Student: The target is a RelE/ParE family toxin of a type II toxin-antitoxin system from Bacteroidota: MDYIIEFADKAQFELFDGWSWYEMQQTGLGNRFEDEVYKKIEQVRKNPLFYMVVGKHRQANTEVFPYVIVFRIEKKRNVIWIASIFHTSRHPKRKNR

The starting antibody Fv, numbered sequentially along each chain, is: VH: EVQLQESGPSLVKPSQTLSLTCSVTGDSFTTNFLNWIRKFPGNKLEYMGYIYKFGNALYNPSLKSRISITRDTSKNQYYLQLNSVTTEDTATYYCARNYASAGIAYWGQGTTLTVSS VL: DVLMTQTPLSLPVSLGDQASISCRSSQSAEYSRGVTIFEWYLQKPGQSPKLLIYKISTRFSGVPDRFSGSGSGTDFTLKISRVEAEDLGVYYCFQMFGYLFTFGAGTKLELK

Here is the predicted structure of the unmutated complex.
């Protein structure tokens, strides 16, 4: 069963923001970041229940880039809803440990 | 070099749907976004929205109920649809693409569309 | 709602003059890791808009160094140190507020 991927506006902006940041560091690096995010989203689409539940959502980590993909399964619509794609270092509580 | 070309009708009647095509050459759609922008009479620019390589789009909230941006990766074409048009949708429509770490660096020539009875 | 005010709307000049265009917003936009998406565009008569400045002050490839951008927070400025005929046209600022991208109203740079 193939789920359809949909993005929250916030997640779409966060993907753009991540691309822009890495591309500014090195030409082509933003594209590699995008490729890794796409690869992880495709893994989530194929086996979404593999990923740990956190609250009302599930989380998947990208392999090389330090990002977390937050998603949920909307079974009635056959959709995986990508709620957020955030950089782990921007989590306030992690900096204060 | 990336080249973009808008095409579609030059005249649409009120309440109909405006449909435009952006054809892209010299580029692969594997990485960036494609943007739609319009310029009204009087030189006001409005950002309409973009489409990302998964086919997901982000729209200007003022247009969100009427706008659809889609793509056909096999043809390297992008489509703008705007429903329920009025004379206030008369504008020159541009498709445009970001370059690497820069802003919106590549623009089509623009196509002028008039909404009139 | 975020208001973005570009001034002046019309700027008559003589060739060789210095020109200054201001863009002010009702609120500041915050972006990841301190990156601010603020850009300037020029549309010459009969042409499509062209990117001049991105990231507040970085000139795009091929843009002469007589163009400079500056600003922070809610207040941004484009300066042209010596206006040339090829600089005439309409200038637009462009900023992202959350996930809403907004152009300023435009400033027409024209000969006196």
């Amino acid at each position: 069963m193939d789920y359809i991927i949909e993005f929250a506006d916030k997640a779409q902006f966060e993907l753009f923001d991540g691309w822009s940041w890495y591309e500014m560091q090195q030409t082509g690096l933003g594209n590699r970041f995008e490729d890794e995010v796409y690869k992880k989203i495709e893994q989530v689409r194929k086996n979404p229940l593999f990923y740990m539940v956190v609250g009302k959502h599930r989380q998947a980590n990208t392999e090389v880039f330090p990002y977390v993909i937050v998603f949920r399964i909307e079974k009635k619509r056959n959709v995986i809803w990508i709620a957020s794609i955030f950089h782990t270092s921007r989590h306030p509580k992690r900096k204060n440990r | 070099e990336v080249q973009l070309q808008e095409s579609g009708p030059s005249l649409v009647k009120p309440s109909q749907t405006l449909s435009l095509t952006c054809s892209v050459t010299g580029d692969s759609f594997t990485t960036n976004f494609l943007n739609w922008i319009r310029k009204f009479p009087g030189n006001k620019l409005e950002y309409m929205g973009y489409i990302y390589k998964f086919g997901n789009a982000l729209y200007n909230p003022s247009l969100k109920s009427r706008i659809s941006i889609t793509r056909d990766t096999s043809k390297n074409q992008y489509y703008l649809q705007l429903n329920s048009v009025t004379t206030e949708d008369t504008a020159t429509y541009y498709c445009a693409r970001n370059y690497a770490s820069a802003g919106i660096a590549y623009w089509g020539q623009g196509t002028t569309l008039t909404v009139s009875s | 709602d975020v208001l973005m005010t570009q001034t002046p709307l019309s700027l008559p000049v003589s060739l060789g003059d210095q020109a200054s265009i201001s863009c002010r917003s009702s609120q500041s936009a915050e972006y990841s890791r301190g990156v601010t998406i603020f850009e300037w565009y020029l549309q010459k008569p009969g042409q499509s808009p062209k990117l001049l400045i991105y990231k507040i002050s970085t000139r795009f490839s091929g843009v002469p160094d007589r163009f400079s951008g500056s600003g922070s927070g809610t207040d941004f400025t484009l300066k042209i140190s010596r206006v040339e005929a090829e600089d005439l046209g309409v200038y637009y600022c462009f900023q992202m507020f959350g996930y809403l991208f907004t152009f300023g109203a435009g400033t027409k740079l024209e000969l006196k």

How does it sit?

Tutor: Mostly against the target's helices. VH CDR-H2 covers target Phe7, Gln12 and Tyr38 and pairs with acidic Glu34 and Asp35, while VL CDR-L1 lies along target Phe16 to Met24. These structures and outcomes are all model predictions, so experiments could disagree. Each mutant is compared with the baseline, the best design so far.

Student: What does VL F101W do?

Tutor: The modelled interface is essentially unchanged, so the baseline stays. Neither ring makes steady target contact from this CDR-L3 position.

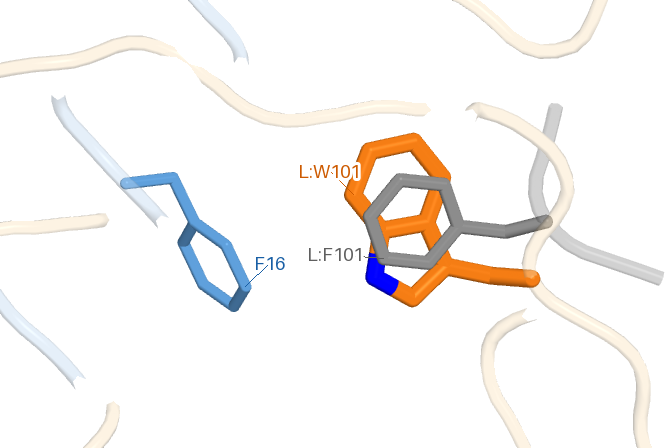
VL F101W near target Phe16, with the old side chain gray, the new one orange and target residues blue. Each close-up shows one of several predicted models, with close polar atoms joined by dashes; the discussion ignores those that don't recur across predictions.

Student: And VL R33I?

Tutor: Predicted binding is about the same, and the mutation is not kept. In CDR-L1, arginine lies against target Trp21 and hydrogen-bonds to His87, whereas isoleucine rests on target Arg90. The arginine's contacts seem replaceable.

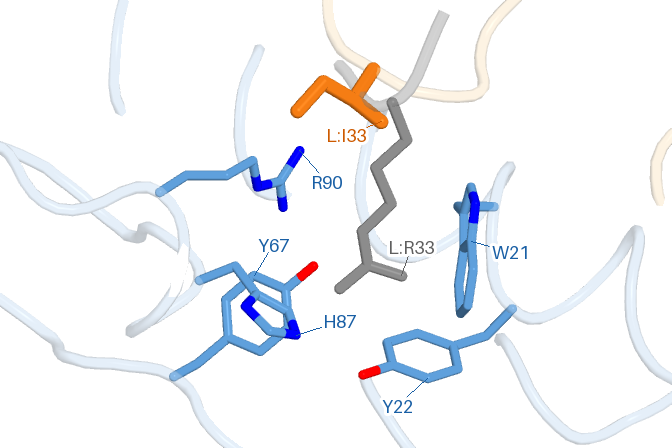
VL R33I with target Trp21, His87 and Arg90.

Student: What about VH F33R + VH A102P + VL V35S?

Tutor: The modelled interface improves, making this the baseline. The pose shifts, and in CDR-H1, VH Arg33 trades phenylalanine's contacts with target Phe16 and Trp19 for a salt bridge to Glu34. In CDR-H3, VH Pro102 meets target Trp19 and Glu23, where alanine had no steady partner. VL Ser35, in CDR-L1, loses valine's contact with target Trp21 but hydrogen-bonds to Ser20. Any of them could contribute.

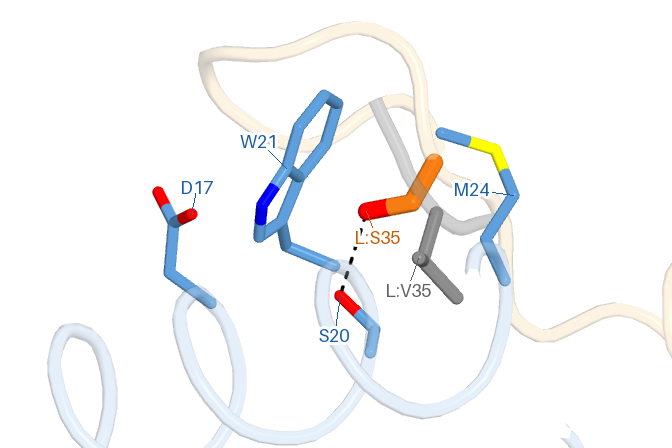
VL V35S with target Ser20, Trp21 and Met24, the old binder overlaid on the new pose.

Student: VH N56M?

Tutor: It is predicted to bind better and is carried forward. Asparagine in CDR-H2 touches target Phe7 and Tyr38; methionine reaches Ile5, Tyr38, Ile41 and Glu42. A flexible, nonpolar chain probably suits this largely hydrophobic patch.

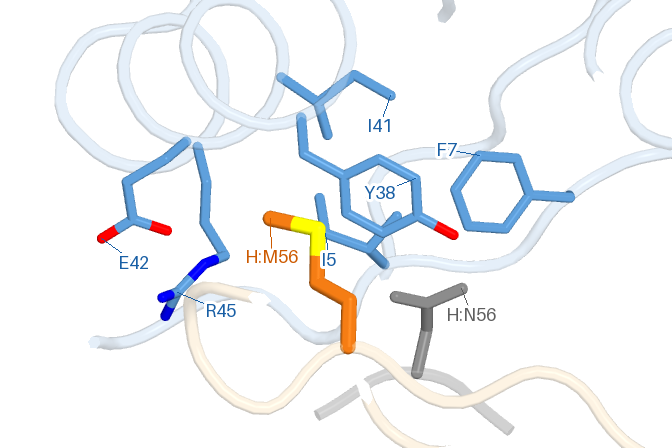
VH N56M with target Ile5, Phe7, Tyr38, Ile41 and Glu42.

Student: How does VL S35F fare?

Tutor: The modelled interface deteriorates sharply, so serine stays. Phenylalanine still touches target Ser20 and Met24 but cannot hydrogen-bond to Ser20. Its bulk may also disturb the fit, since VH contacts with target Glu42 disappear.

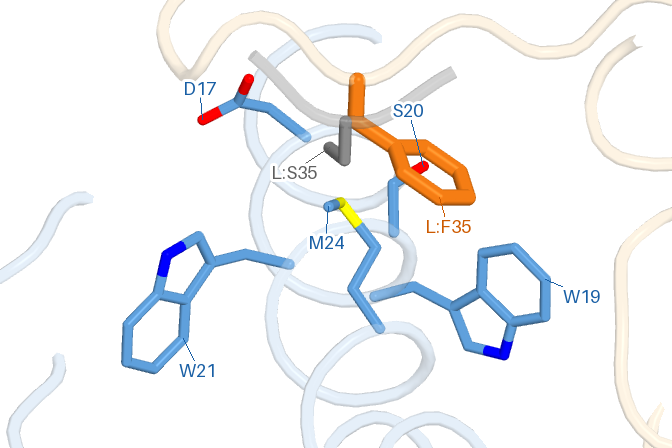
VL S35F with target Ser20 and Met24.

Student: And VH A100G + VL S35G + VL Y54P?

Tutor: This mutant is predicted to bind far worse and is dropped. VL Gly35 loses the hydrogen bond and only grazes target Ser20 and Met24. In CDR-H3, VH position 100 skims target Asn31 either way. Framework VL Pro54 loses a faint contact with target Thr27 and might strain the backbone, so the blame cannot be assigned.

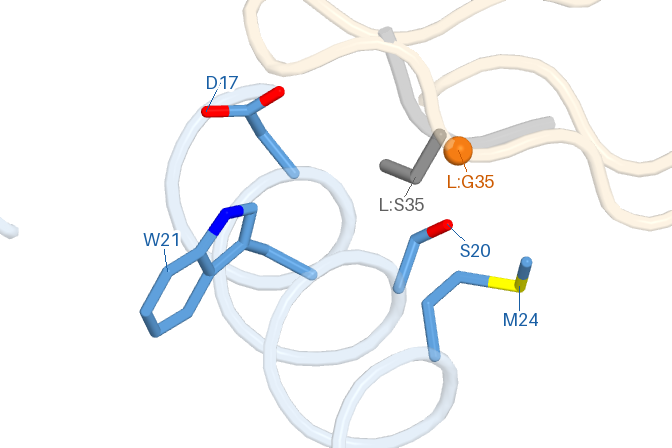
VL S35G with target Ser20 and Met24.

Student: What happens with VH L58S + VH P102K + VL Y99L?

Tutor: The modelled interface deteriorates, and the baseline holds. In CDR-H2, VH Leu58 covers target Phe7, Gln12 and Phe16, while serine just brushes Gln12. VH Lys102 loses proline's contacts with target Trp19 and Glu23. In CDR-L3, VL Leu99 keeps target Gln12 but loses Asp9. Reduced nonpolar coverage is a plausible cause.

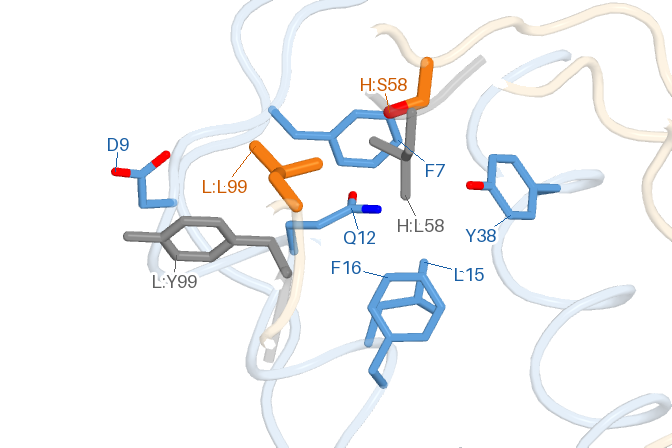
VH L58S + VL Y99L with target Phe7, Asp9, Gln12 and Phe16.

Student: VH R33S + VH Y52S + VH A100E?

Tutor: Predicted binding is much worse, so none is kept. The pose shifts, Ser33 loses the salt bridge to target Glu34, and Ser52 in CDR-H2 loses tyrosine's contacts with target Glu34 and Tyr38. VH Glu100 settles on target Thr27. The serines are probably too short, and a more negative binder may suit this acidic face poorly.

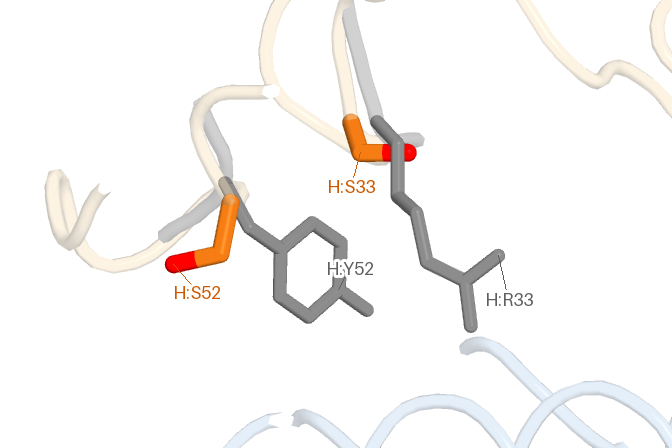
VH Y52S + VH R33S, the old binder overlaid on the new pose, with no target residue close enough to draw.

Student: What about VH Y52K + VH A100G + VL R33N?

Tutor: It is predicted to bind worse and is set aside. VH Lys52 retains tyrosine's contacts and adds salt bridges to target Glu34 and Asp35, while VH Gly100 remains peripheral. VL Asn33 keeps target Trp21 but loses arginine's contact with Arg90 and hydrogen bond to Tyr67. VH Leu58 also leaves target Phe7 and Gln12. New salt bridges evidently do not guarantee a net gain.

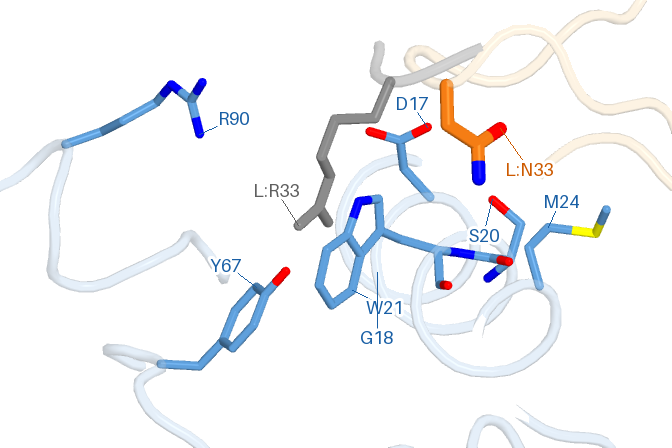
VL R33N with target Trp21, Tyr67 and Arg90.

Student: And VH Y50W + VH L58E + VL Y31R?

Tutor: The modelled interface deteriorates greatly, leaving the baseline in place. The pose shifts, and in CDR-H2, VH Trp50 loses tyrosine's hydrogen bond to target Tyr38. VH Glu58 hydrogen-bonds to target Gln12 but leaves Phe7. VL Arg31, in CDR-L1, keeps target Phe13 and forms a salt bridge with Asp17. Each of these positions loses target Phe16, suggesting that polar gains do not repay lost aromatic contact.

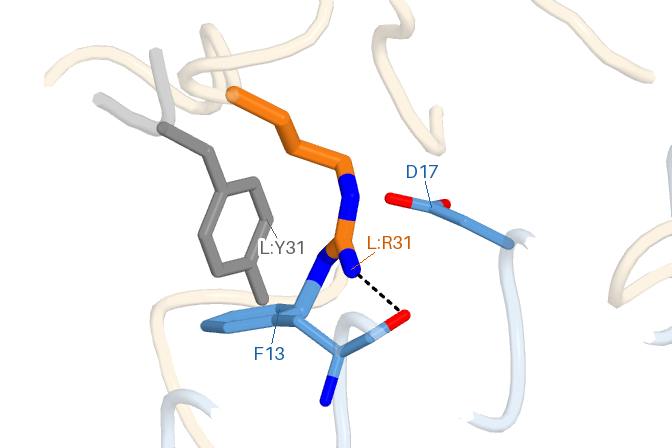
VL Y31R with target Phe13 and Asp17, the old binder overlaid on the new pose.

Student: VL I37L?

Tutor: Predicted binding hardly changes, so isoleucine stays. Both of these similar nonpolar side chains sit against target Trp19 and Ser20 from CDR-L1.

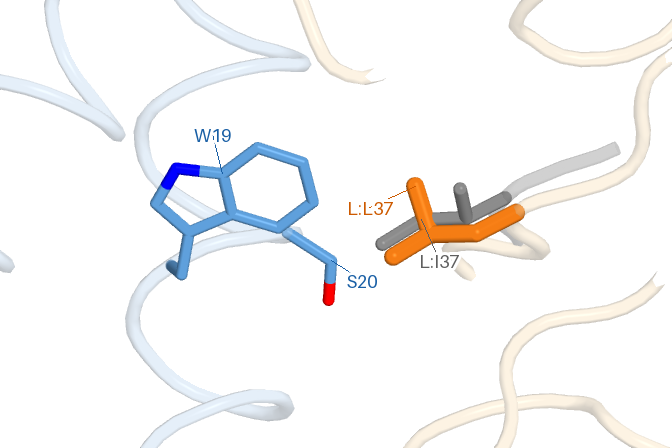
VL I37L with target Trp19 and Ser20.

Student: What does VL S32T + VL S35F + VL G98S do?

Tutor: It is predicted to bind much worse and is discarded. The pose shifts, though Thr32 in CDR-L1 still hydrogen-bonds to target Asp17 and Arg90, and Ser98 in CDR-L3 makes only glancing contact, as glycine does. Phe35 again loses the bond to target Ser20 and is the likeliest cause, given its result alone.

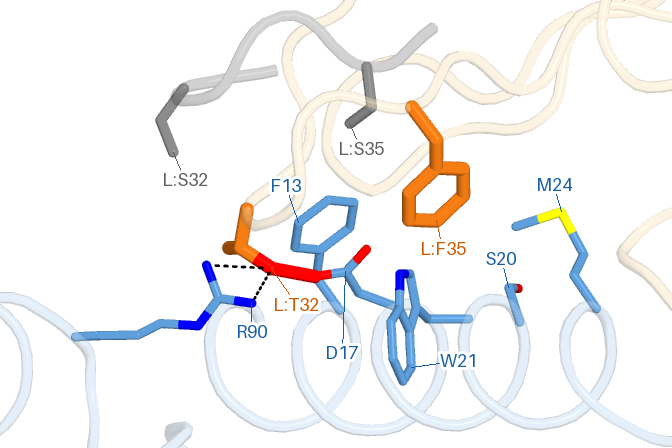
VL S35F + VL S32T with target Asp17, Ser20, Met24 and Arg90, the old binder overlaid on the new pose.

Student: And VH N32R + VH Y52K + VL F97T?

Tutor: The modelled interface improves, and this becomes the baseline. In a shifted pose, VH Arg32 in CDR-H1 touches target Asn31 and forms salt bridges with Glu34 and Asp35, where asparagine had no steady contact. VH Lys52 gives up target Tyr38 and pairs with Glu34, while VH Arg33 loses its own bridge. In CDR-L3, VL Thr97 leaves target Phe13 and grazes Phe16. Charge matching plausibly helps, but Y52K also appears in a mutant predicted to bind worse, so context seems to matter.

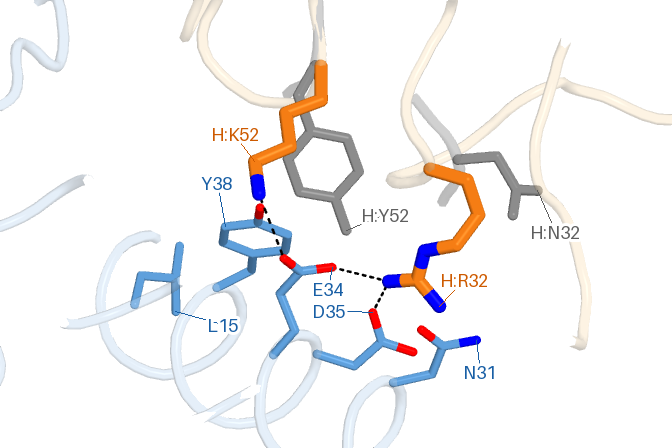
VH Y52K + VH N32R with target Asn31, Glu34, Asp35 and Tyr38, the old binder overlaid on the new pose.

Student: How about VH M56Y?

Tutor: Predicted binding is worse, so methionine stays. In this baseline it lies against target Phe7, Gln12 and Leu15. Tyrosine instead meets Ile5 and Tyr38 and hydrogen-bonds to Glu42, while VH Arg32 loses its bridge to target Glu34. The rigid ring may be less adaptable.

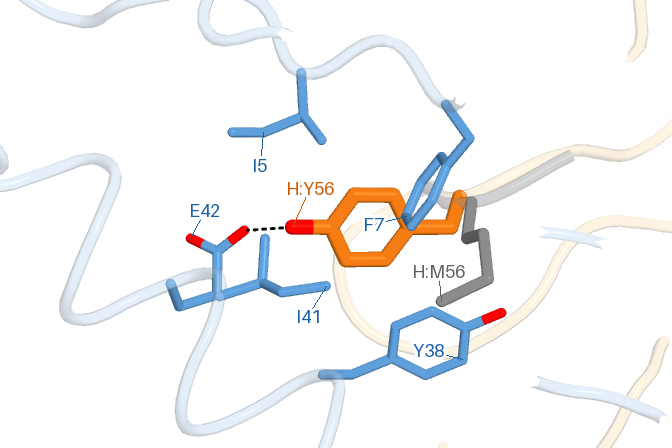
VH M56Y with target Ile5, Phe7, Tyr38 and Glu42, the old binder overlaid on the new pose.

Student: VH A57T + VL M96G + VL G98Q?

Tutor: The modelled interface is about level, so the baseline stands. In CDR-H2, VH Thr57 loses alanine's backbone hydrogen bond to target Gln12. In CDR-L3, VL Gly96 nearly abandons target Phe16, but VL Gln98 now lies against Phe13 and Phe16, perhaps compensating.

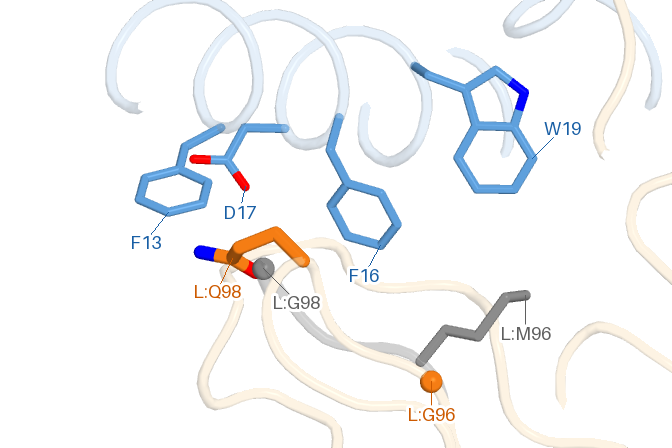
VL G98Q + VL M96G with target Phe13 and Phe16.

Student: Which design is best overall?

Tutor: The one carrying VH N32R + F33R + Y52K + N56M + A102P and VL V35S + F97T. It is predicted to bind far better than the start, with a confidently modelled interface: VH: EVQLQESGPSLVKPSQTLSLTCSVTGDSFTTRRLNWIRKFPGNKLEYMGYIKKFGMALYNPSLKSRISITRDTSKNQYYLQLNSVTTEDTATYYCARNYASPGIAYWGQGTTLTVSS VL: DVLMTQTPLSLPVSLGDQASISCRSSQSAEYSRGSTIFEWYLQKPGQSPKLLIYKISTRFSGVPDRFSGSGSGTDFTLKISRVEAEDLGVYYCFQMTGYLFTFGAGTKLELK

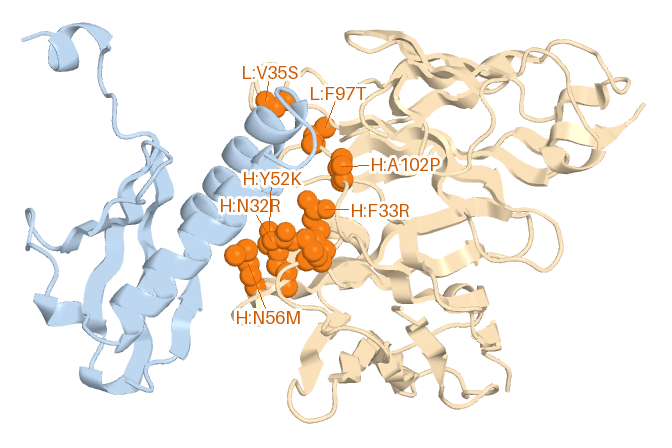
The final complex, with the target pale blue, the binder pale orange and the changed side chains as orange spheres.

Student: So what does this target want from a binder?

Tutor: The predictions favor long, positive side chains facing target Glu34, Asp35 and Glu42, as at VH 32, 52 and 53, although none is tested alone. They favor nonpolar cover for the patch around target Phe7, from VH Phe54 and flexible Met56, and for target Phe13, Phe16 and Trp19, from VL Tyr31, Met96 and Ile37 and VH Pro102. Beside target Ser20, they favor a small polar residue at VL 35.

They argue against phenylalanine at VL 35 and tyrosine at VH 56. Less certainly, because the evidence comes from combined mutations, they argue against stripping long side chains from the acidic patch or trading coverage of target Phe16 for polar contacts.